User: The target is homogentisate 1,2-dioxygenase.

Target sequence: MDDLKYMSGFGSEFKSEDPRCPQSLPKGQNSPQKCPYGLYAEQLSGTAFTAPRLENRRSWFYRIRPSIGHDPFKPFSNSNVRCNWDQQEPDPNQMRWMPFDLPKSNEKRDFVEGLNTICGSGEIKGKNGLAIHVYVCNVSMNNRAFYNADGDFLIVPQKGTLKVTTEFGKLQVRPNEIVVIQQGMRFSIDIDEPSRGYILEVFGRHFCLPDLGPIGANGLANARDFLTPVAWYEDRDVQYEIIGKYQGKLFVCNQDHSPFDVVAWFGNYVPYKYDLANFMVINSVTFDHCVRILLR

Starting minibinder: GYNLDFATTTAEELAKFLEKLLEENPDLSPEQREEFREIAKAAVFIVEEQGPKNSKHIVRRMLKEMFQEFLGVSGEEFDELFGDDDDN

In silico complex, binder last:
């Protein structure tokens, strides 16, 4: 079913090159800004420039068109994404997680239009806290990409497989798998059936594996079971919408080409997926451990 | 002249164009000729795999680099010969 190729290793330094554009990575130890074929070299950073080297998260993209080649952003009004929890009246009936119905057959909603914020804690502007969203969609994102400027998304499909395209390559994410798409990473989601799932958003920090300590692998996720996509690109002239989440609101801009034009990349700031079946549980009961795996 | 449309030029046409261009520049060193051929092979391969329409910008960029590095053609001169990237 999943014939995509991946690279393994949580937190590793990766490099990847689409074989359809060979020798597209820079050679040697010189500046990553030098690249073959006159490609545009762009850095995506997950940490402050002044962060210690061991904490530094960054990746270099080598792409066909510069990422800033778009129209100005404008508000995107078709959204149930929120960042203001203080407006909710206390209501014990709403504290239960009610399942969202799939969209009706005559309503078309892609992943972005189907995002709904359920609750949250902390403040986005303070770079501290989290939010829980549900996505409910029945159509693929069509010539449209999304990125979250506020934090990382941990996406947990409940129904329907997500076919995710990122600037790093493609991932297939089935129910009982999870995917993390980190702050600033552009992605698009295709689906073959009405789909829904949960999203944990974390502000101001990145997901990590818990320390192994003296207990070691006591029901913990193994770094080798985390999979990162391999480079995949397209050189495609098409009107494309880029939707960004910034300070809890959505904004849209247009460009005349696909943003998935990264022919090669390297770094340690990457999207990744994990199959929950690989999680080792010490206790006799197994249930939703994805939050415990990545939020320590 | 250079009457090459990146959106319609086939891999075979591109290969012939690049081969003739190399023949017209006998002053290149053996190392330069080998490097030129490596990039040319990559460009032709891309057109074979993706088709001209789905490779026009990457191939145009590769040729612009080749003209600048090996033939002494400035970026502005290249754009005069082949049109701006936005026109392709």
């Amino acid at each position: 079913m999943d014939d995509l190729k991946y690279m393994s290793g949580f937190g590793s330094e990766f490099k990847s090159e689409d074989p359809r554009c060979p020798q597209s990575l820079p050679k040697g130890q010189n500046s990553p800004q030098k690249c073959p074929y006159g490609l545009y070299a762009e850095q995506l950073s997950g940490t402050a420039f002044t962060a210690p080297r061991l904490e530094n998260r960054r990746s270099w993209f080598y792409r066909i068109r510069p990422s800033i080649g778009h129209d100005p952003f404008k508000p995107f009004s078709n959204s149930n994404v929120r960042c203001n929890w203080d407006q909710q009246e206390p209501d014990p009936n709403q504290m239960r997680w009610m399942p969202f119905d799939l969209p009706k057959s005559n309503e078309k909603r892609d992943f972005v239009e189907g995002l709904n914020t359920i609750c949250g804690s902390g403040e986005i502007k303070g770079k501290n806290g989290l939010a829980i969203h549900v996505y409910v969609c029945n159509v693929s994102m069509n010539n449209r990409a999304f990125y979250n400027a506020d934090g990382d998304f941990l996406i947990v499909p409940q129904k329907g497989t997500l076919k995710v395209t990122t600037e790093f390559g493609k991932l297939q994410v089935r129910p009982n798998e999870i995917v993390v798409i980190q702050q600033g990473m552009r992605f698009s989601i295709d689906i073959d059936e009405p789909s829904r799932g949960y999203i944990l958003e974390v502000f101001g920090r990145h997901f990590c594996l818990p320390d192994l300590g003296p207990i070691g692998a006591n029901g913990l996720a193994n770094a080798r079971d985390f999979l990162t996509p391999v480079a995949w690109y397209e050189d495609r002239d098409v009107q494309y919408e880029i939707i960004g989440k910034y300070q809890g609101k959505l904004f849209v801009c247009n460009q005349d080409h696909s943003p998935f034009d990264v022919v090669a990349w390297f770094g340690n700031y990457v999207p990744y997926k994990y199959d929950l079946a690989n999680f080792m549980v010490i206790n006799s009961v197994t249930f939703d451990h994805c939050v415990r795996i990545l939020l320590r | 002249g250079y009457n090459l449309d990146f959106a319609t030029t086939t891999a075979e046409e591109l290969a012939k164009f690049l081969e003739k261009l190399l023949e017209e520049n006998p002053d290149l060193s053996p190392e330069q000729r080998e490097e030129f051929r490596e990039i040319a092979k990559a460009a032709v391969f891309i057109v074979e795999e993706q088709g001209p329409k789905n490779s026009k910008h990457i191939v145009r960029r590769m040729l612009k680099e080749m003209f600048q590095e090996f033939l002494g053609v400035s970026g502005e001169e290249f754009d005069e010969l082949f049109g701006d990237d936005d026109d392709n």

Advisor: All the structures and binding outcomes here are computed predictions, not measurements.

User: If you tried H57E/M62R in the binder, what outcome for binding would you anticipate?

Advisor: A large predicted decline. The binder's His57 hydrogen-bonds to target Asp235 and Asp237, while Met62, also on helix 3, rests against target Tyr37. The variant cannot be placed reliably. Glutamate may repel the aspartates, and arginine may suit the ring poorly, but their effects can't be separated. The starting design remains the baseline.

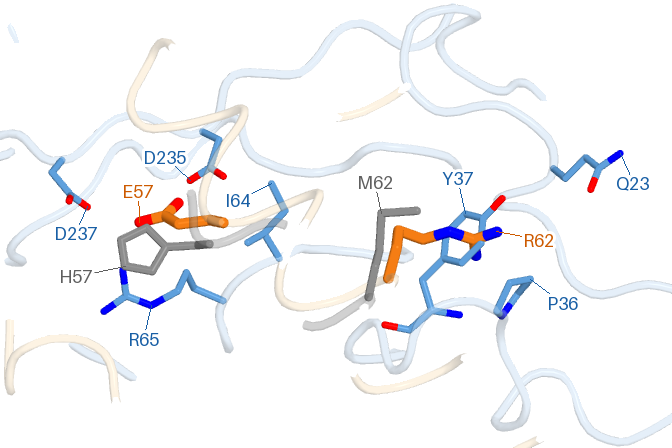
H57E/M62R on the earlier pose, with old side chains gray, new ones orange and target residues blue, including Tyr37, Asp235 and Asp237. Throughout, dashed lines are the polar contacts of just the one model drawn; the text goes by what most predictions agree on, which may be fewer bonds.

User: Up, down, or flat: binding after N88S?

Advisor: Flat, as modelled, so the baseline stays. The binder's terminal Asn88 only grazes target Asp237, and serine makes no lasting contact. Backbone hydrogen bonds to the target shift elsewhere, with no clear net effect.

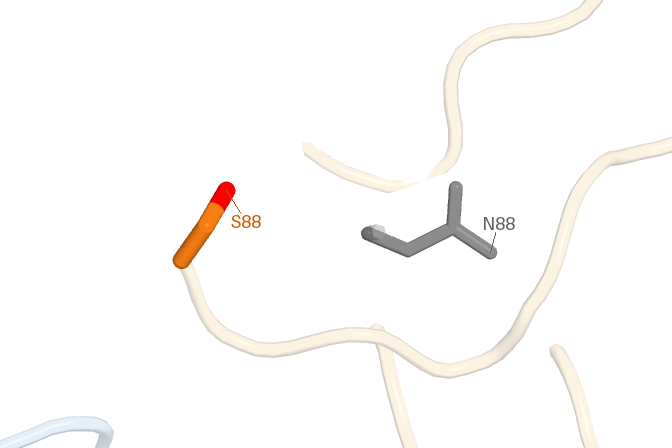
N88S, with the old binder laid onto the new pose and no target residue close enough to draw.

User: Hypothetically, would S55G make this binder worse at binding the target or better?

Advisor: Worse, by prediction, so Ser55 stays. It only brushes target Asp235, yet the glycine variant has no dependable pose. That contact explains little; glycine's flexibility may loosen helix 3.

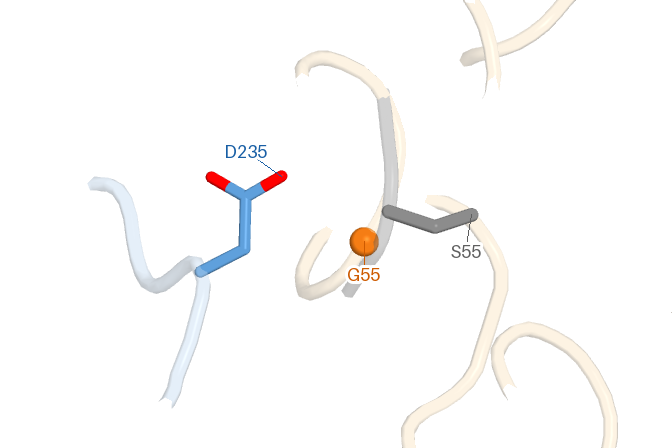
S55G beside target Asp235.

User: Is binding lower or higher after I46H/I58L?

Advisor: Much lower in the prediction, and the pair is dropped. Both binder isoleucines touch target Cys21, and Ile58 also meets target Ile64 and makes a backbone hydrogen bond to Asp235. The variant's placement is uncertain. Histidine's bulky ring or leucine's different branching could spoil the fit.

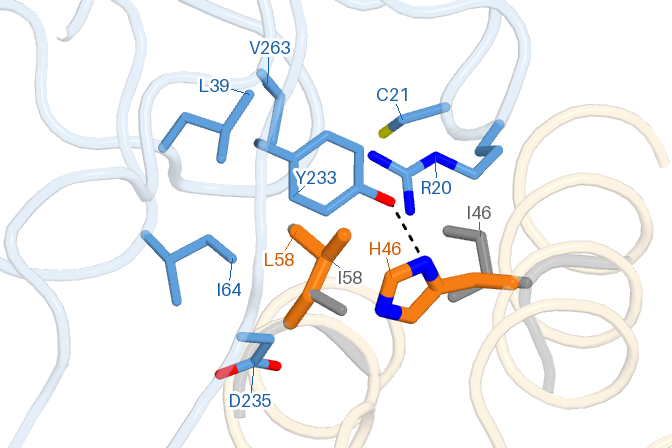
I46H/I58L among target Arg20, Cys21, Ile64, Tyr233 and Asp235.

User: Is E65Y a neutral change as far as binding goes?

Advisor: No, it's predicted to be beneficial. Glu65 on binder helix 3 lies against target Tyr37; tyrosine keeps that contact and reaches Pro36 too. An aromatic ring probably suits these neighbouring rings better than a carboxylate does. E65Y joins the baseline.

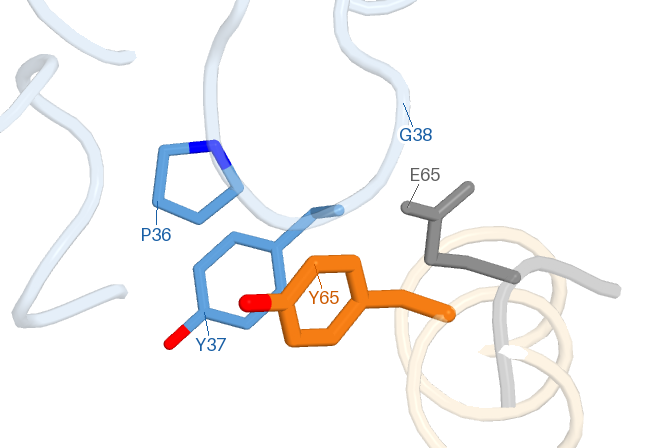
E65Y beside target Pro36, Tyr37 and Gly38.

User: What would you anticipate for binding if the next step were F45R/I46S?

Advisor: A predicted improvement. On binder helix 2, Arg45 lies against target Arg20 as Phe45 did. Ile46 also touched Arg20, and its replacement, serine, hydrogen-bonds to target Tyr233. Nearby, binder Glu49 gains a salt bridge to Arg20. This patch seems to welcome polar partners, though neither substitution can take sole credit. Both are carried forward.

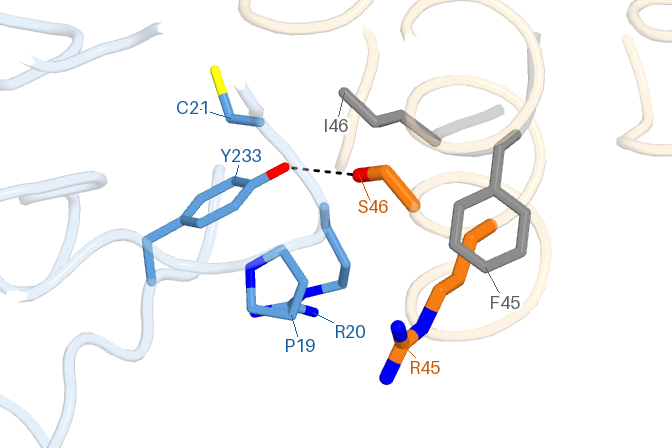
F45R/I46S near target Pro19, Arg20, Cys21 and Tyr233.

User: Does binding go up, down, or stay flat after N3D/D5N?

Advisor: It's predicted to stay flat. Both positions lie in a binder loop with no persistent target contact before or after, which probably explains the indifference. The baseline is unchanged.

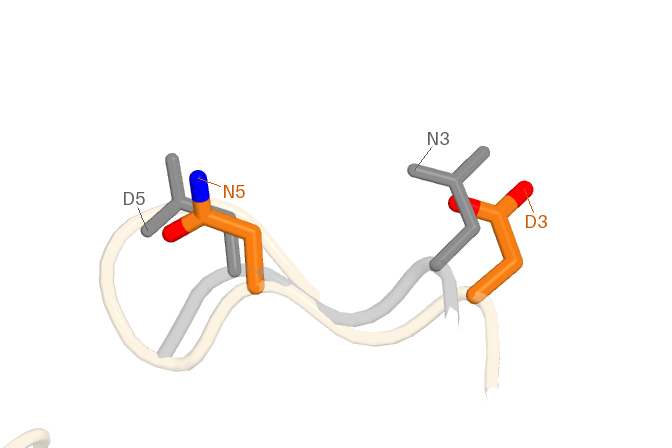
N3D/D5N, with no target residue near enough to show.

User: Would E38Y/N54R/I58V make binding worse or better?

Advisor: Far worse, as computed, so none is kept. Binder Tyr38 retains glutamate's contact with target Pro22 and adds Gln23. Arg54 touches target Arg236 as asparagine did, but now brings positive charges together. Val58 keeps the backbone hydrogen bond to target Asp235 while losing isoleucine's packing against it. Repulsion and a looser fit are both plausible causes.

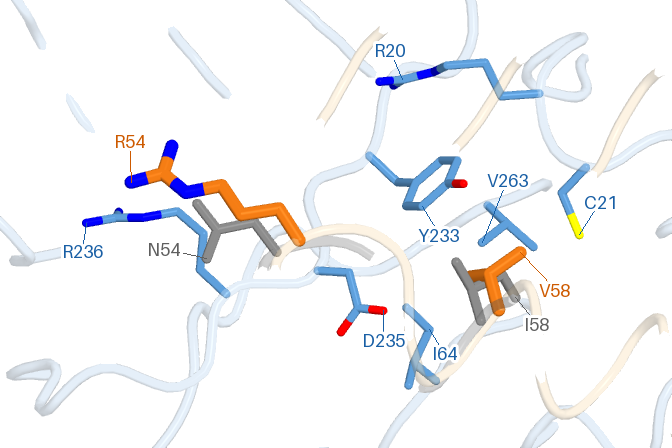
N54R and I58V with target Cys21, Ile64, Tyr233, Asp235 and Arg236.

User: After I39L, is binding lower or higher?

Advisor: Higher, in the model. Ile39 on binder helix 2 only skims target Pro22, Gln23 and Tyr37, whereas leucine settles against Pro22. Its branching may bring nonpolar surface closer to the proline ring in this setting. Binder Arg61 also gains packing against target Ile64, although binder Glu38 leaves Pro22. Leu39 enters the baseline.

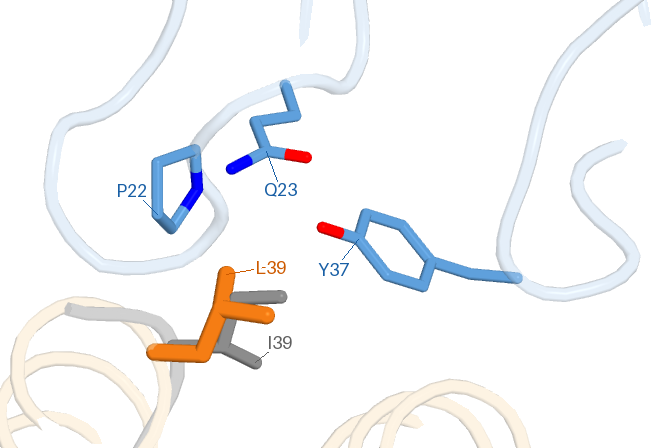
I39L beside target Pro22, Gln23 and Tyr37.

User: Is H57K neutral for binding?

Advisor: No, it's predicted to be detrimental. Binder His57 hydrogen-bonds to target Arg65 and Asp237 in this baseline. Lysine forms salt bridges with target Asp235 and Asp237, but loses the bond to Arg65 and puts a positive charge beside it. Histidine, which can stay uncharged, seems better suited to this mixture of charges, and it is retained.

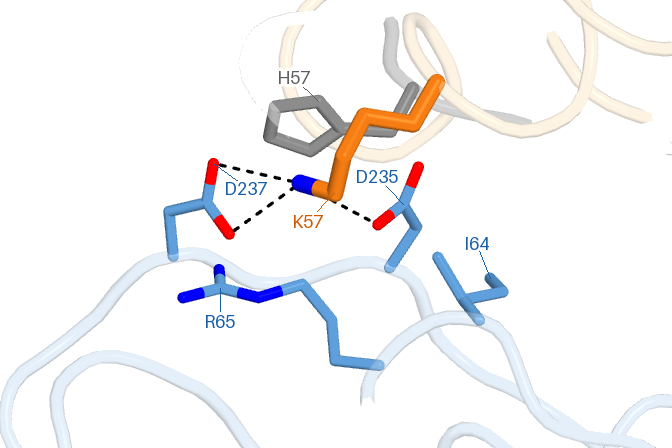
H57K among target Ile64, Arg65, Asp235 and Asp237.

User: If you tried L39I/E49N/I58Y, what would you expect for binding?

Advisor: A steep predicted decline, so the baseline holds. Binder Leu39 meets target Pro22, Glu49 pairs with target Arg20, and Ile58 nestles among target Cys21, Ile64, Tyr233 and Asp235. No trustworthy pose emerges for the variant. Asparagine cannot form the salt bridge, and tyrosine may be too large for its site, but this step isolates neither effect.

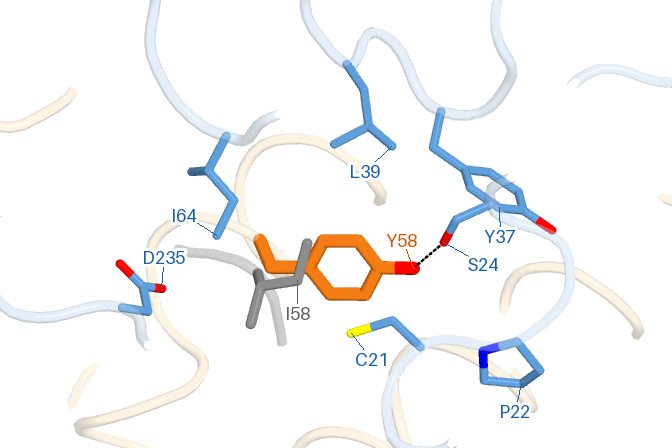
I58Y with target Cys21, Tyr37, Ile64 and Asp235.

User: Up, down, or flat after L39F/A43V/R45P?

Advisor: Predicted binding goes down. Binder Phe39 keeps leucine's contact with target Pro22 and adds Gln23 and Tyr37. However, Val43 and Pro45 hold no stable contact, where Ala43 grazed target Arg20 and Arg45 leaned on it. Proline may also distort helix 2, since it lacks a backbone hydrogen-bond donor. The set is discarded.

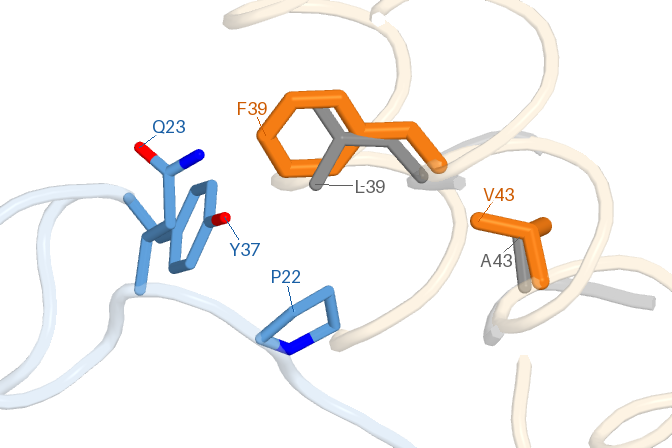
L39F and A43V near target Pro22, Gln23 and Tyr37.

User: Hypothetically, is the binder worse or better with L39I/A42G/A43M?

Advisor: Better, according to the prediction. Binder residue 39 shifts from target Pro22 to Gln23. Gly42 only skims target Arg20 and Pro22, where alanine sat snugly, and Met43 is as marginal at Arg20 as Ala43 was. Meanwhile, binder Glu38 regains Pro22 and hydrogen-bonds to Gln23, and binder Tyr65 regains target Pro36. Removing the methyl group at 42 might let helix 2 settle differently, but the substituted residues' own contacts don't explain the gain. All three go into the baseline.

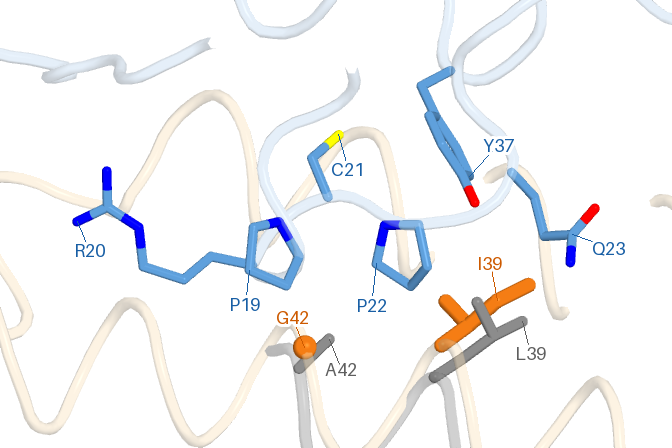
L39I and A42G with target Pro19, Arg20, Pro22 and Gln23.

User: Is binding lower or higher with Q68E?

Advisor: Neither; it's predicted to be essentially the same. This position on binder helix 3 has no settled target contact as glutamine or glutamate, so the added charge appears to find no steady partner. Gln68 stays.

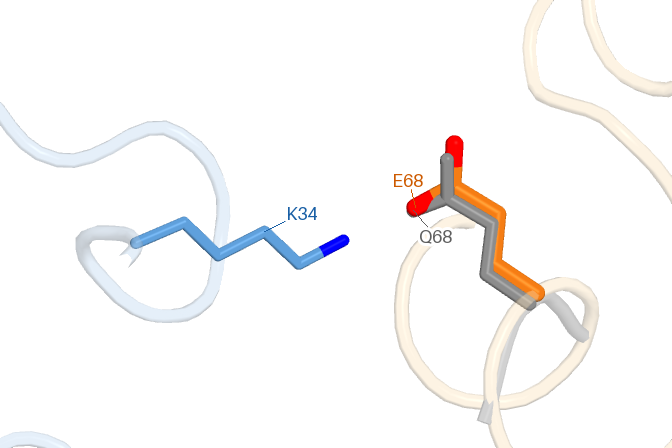
Q68E with target Lys34.

User: As far as binding goes, is E38L/R45Y/Y65F neutral?

Advisor: No, it's strongly detrimental in the model, and the binder adopts a different pose. Binder Leu38 loses glutamate's hold on target Pro22 and Gln23. Residue 45 leaves target Arg20 and merely brushes Trp97, while residue 65 trades target Pro36 and Tyr37 for Leu276 and Phe279. Losing polar groups may disfavor the original placement, though no single substitution can be blamed. The baseline stands.

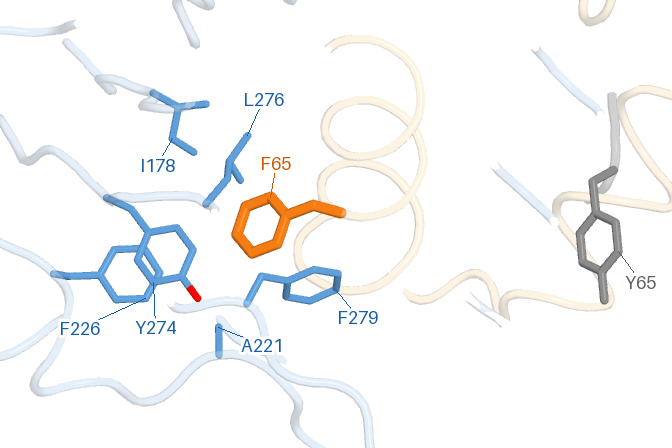
Y65F, with the old binder laid onto the new pose, near target Phe226, Tyr274, Leu276 and Phe279.

User: Which design is best overall?

Advisor: The one carrying A42G/A43M/F45R/I46S/E65Y, with position 39 back at isoleucine. It is predicted to bind far better than the start, and its interface is modelled with confidence.

Final sequence: GYNLDFATTTAEELAKFLEKLLEENPDLSPEQREEFREIAKGMVRSVEEQGPKNSKHIVRRMLKYMFQEFLGVSGEEFDELFGDDDDN

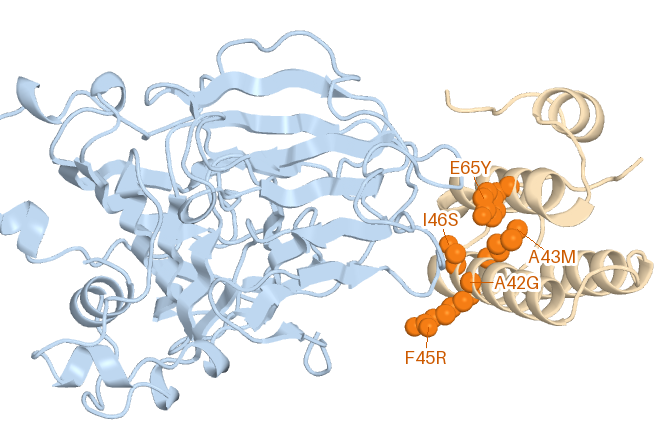
The final complex, with the target pale blue, the binder pale orange and side chains that differ from the start as orange spheres.

User: What does this target want from a binder?

Advisor: The predictions favor two helices laid against the target's loops. On binder helix 3, they favor isoleucine at 58, fitted among target Cys21, Ile64 and Tyr233. Every variant replacing it fares far worse, although each carries other substitutions too. Position 57 suits histidine, which hydrogen-bonds to both target Arg65 and Asp237, while binder Lys56 supplies a positive partner for Asp237. Binder Arg61 and Met62 cover target Tyr37, and tyrosine at 65 extends that packing to Pro36.

On helix 2, the favored arrangement is largely polar: Glu38 bonded to target Gln23, a small Ser46 bonded to target Tyr233, and Arg45 and Glu49 around target Arg20. Position 39 takes an aliphatic side chain, with leucine preferred as a single substitution and isoleucine present in the best design alongside Gly42 and Met43.

The predictions disfavor lysine at 57 and glycine at 55. Less certainly, because these come from combined substitutions, they warn against glutamate at 57, a positive charge at 54 beside target Arg236, and proline within helix 2. The substitutions tried near the binder's ends and at 68 make little predicted difference.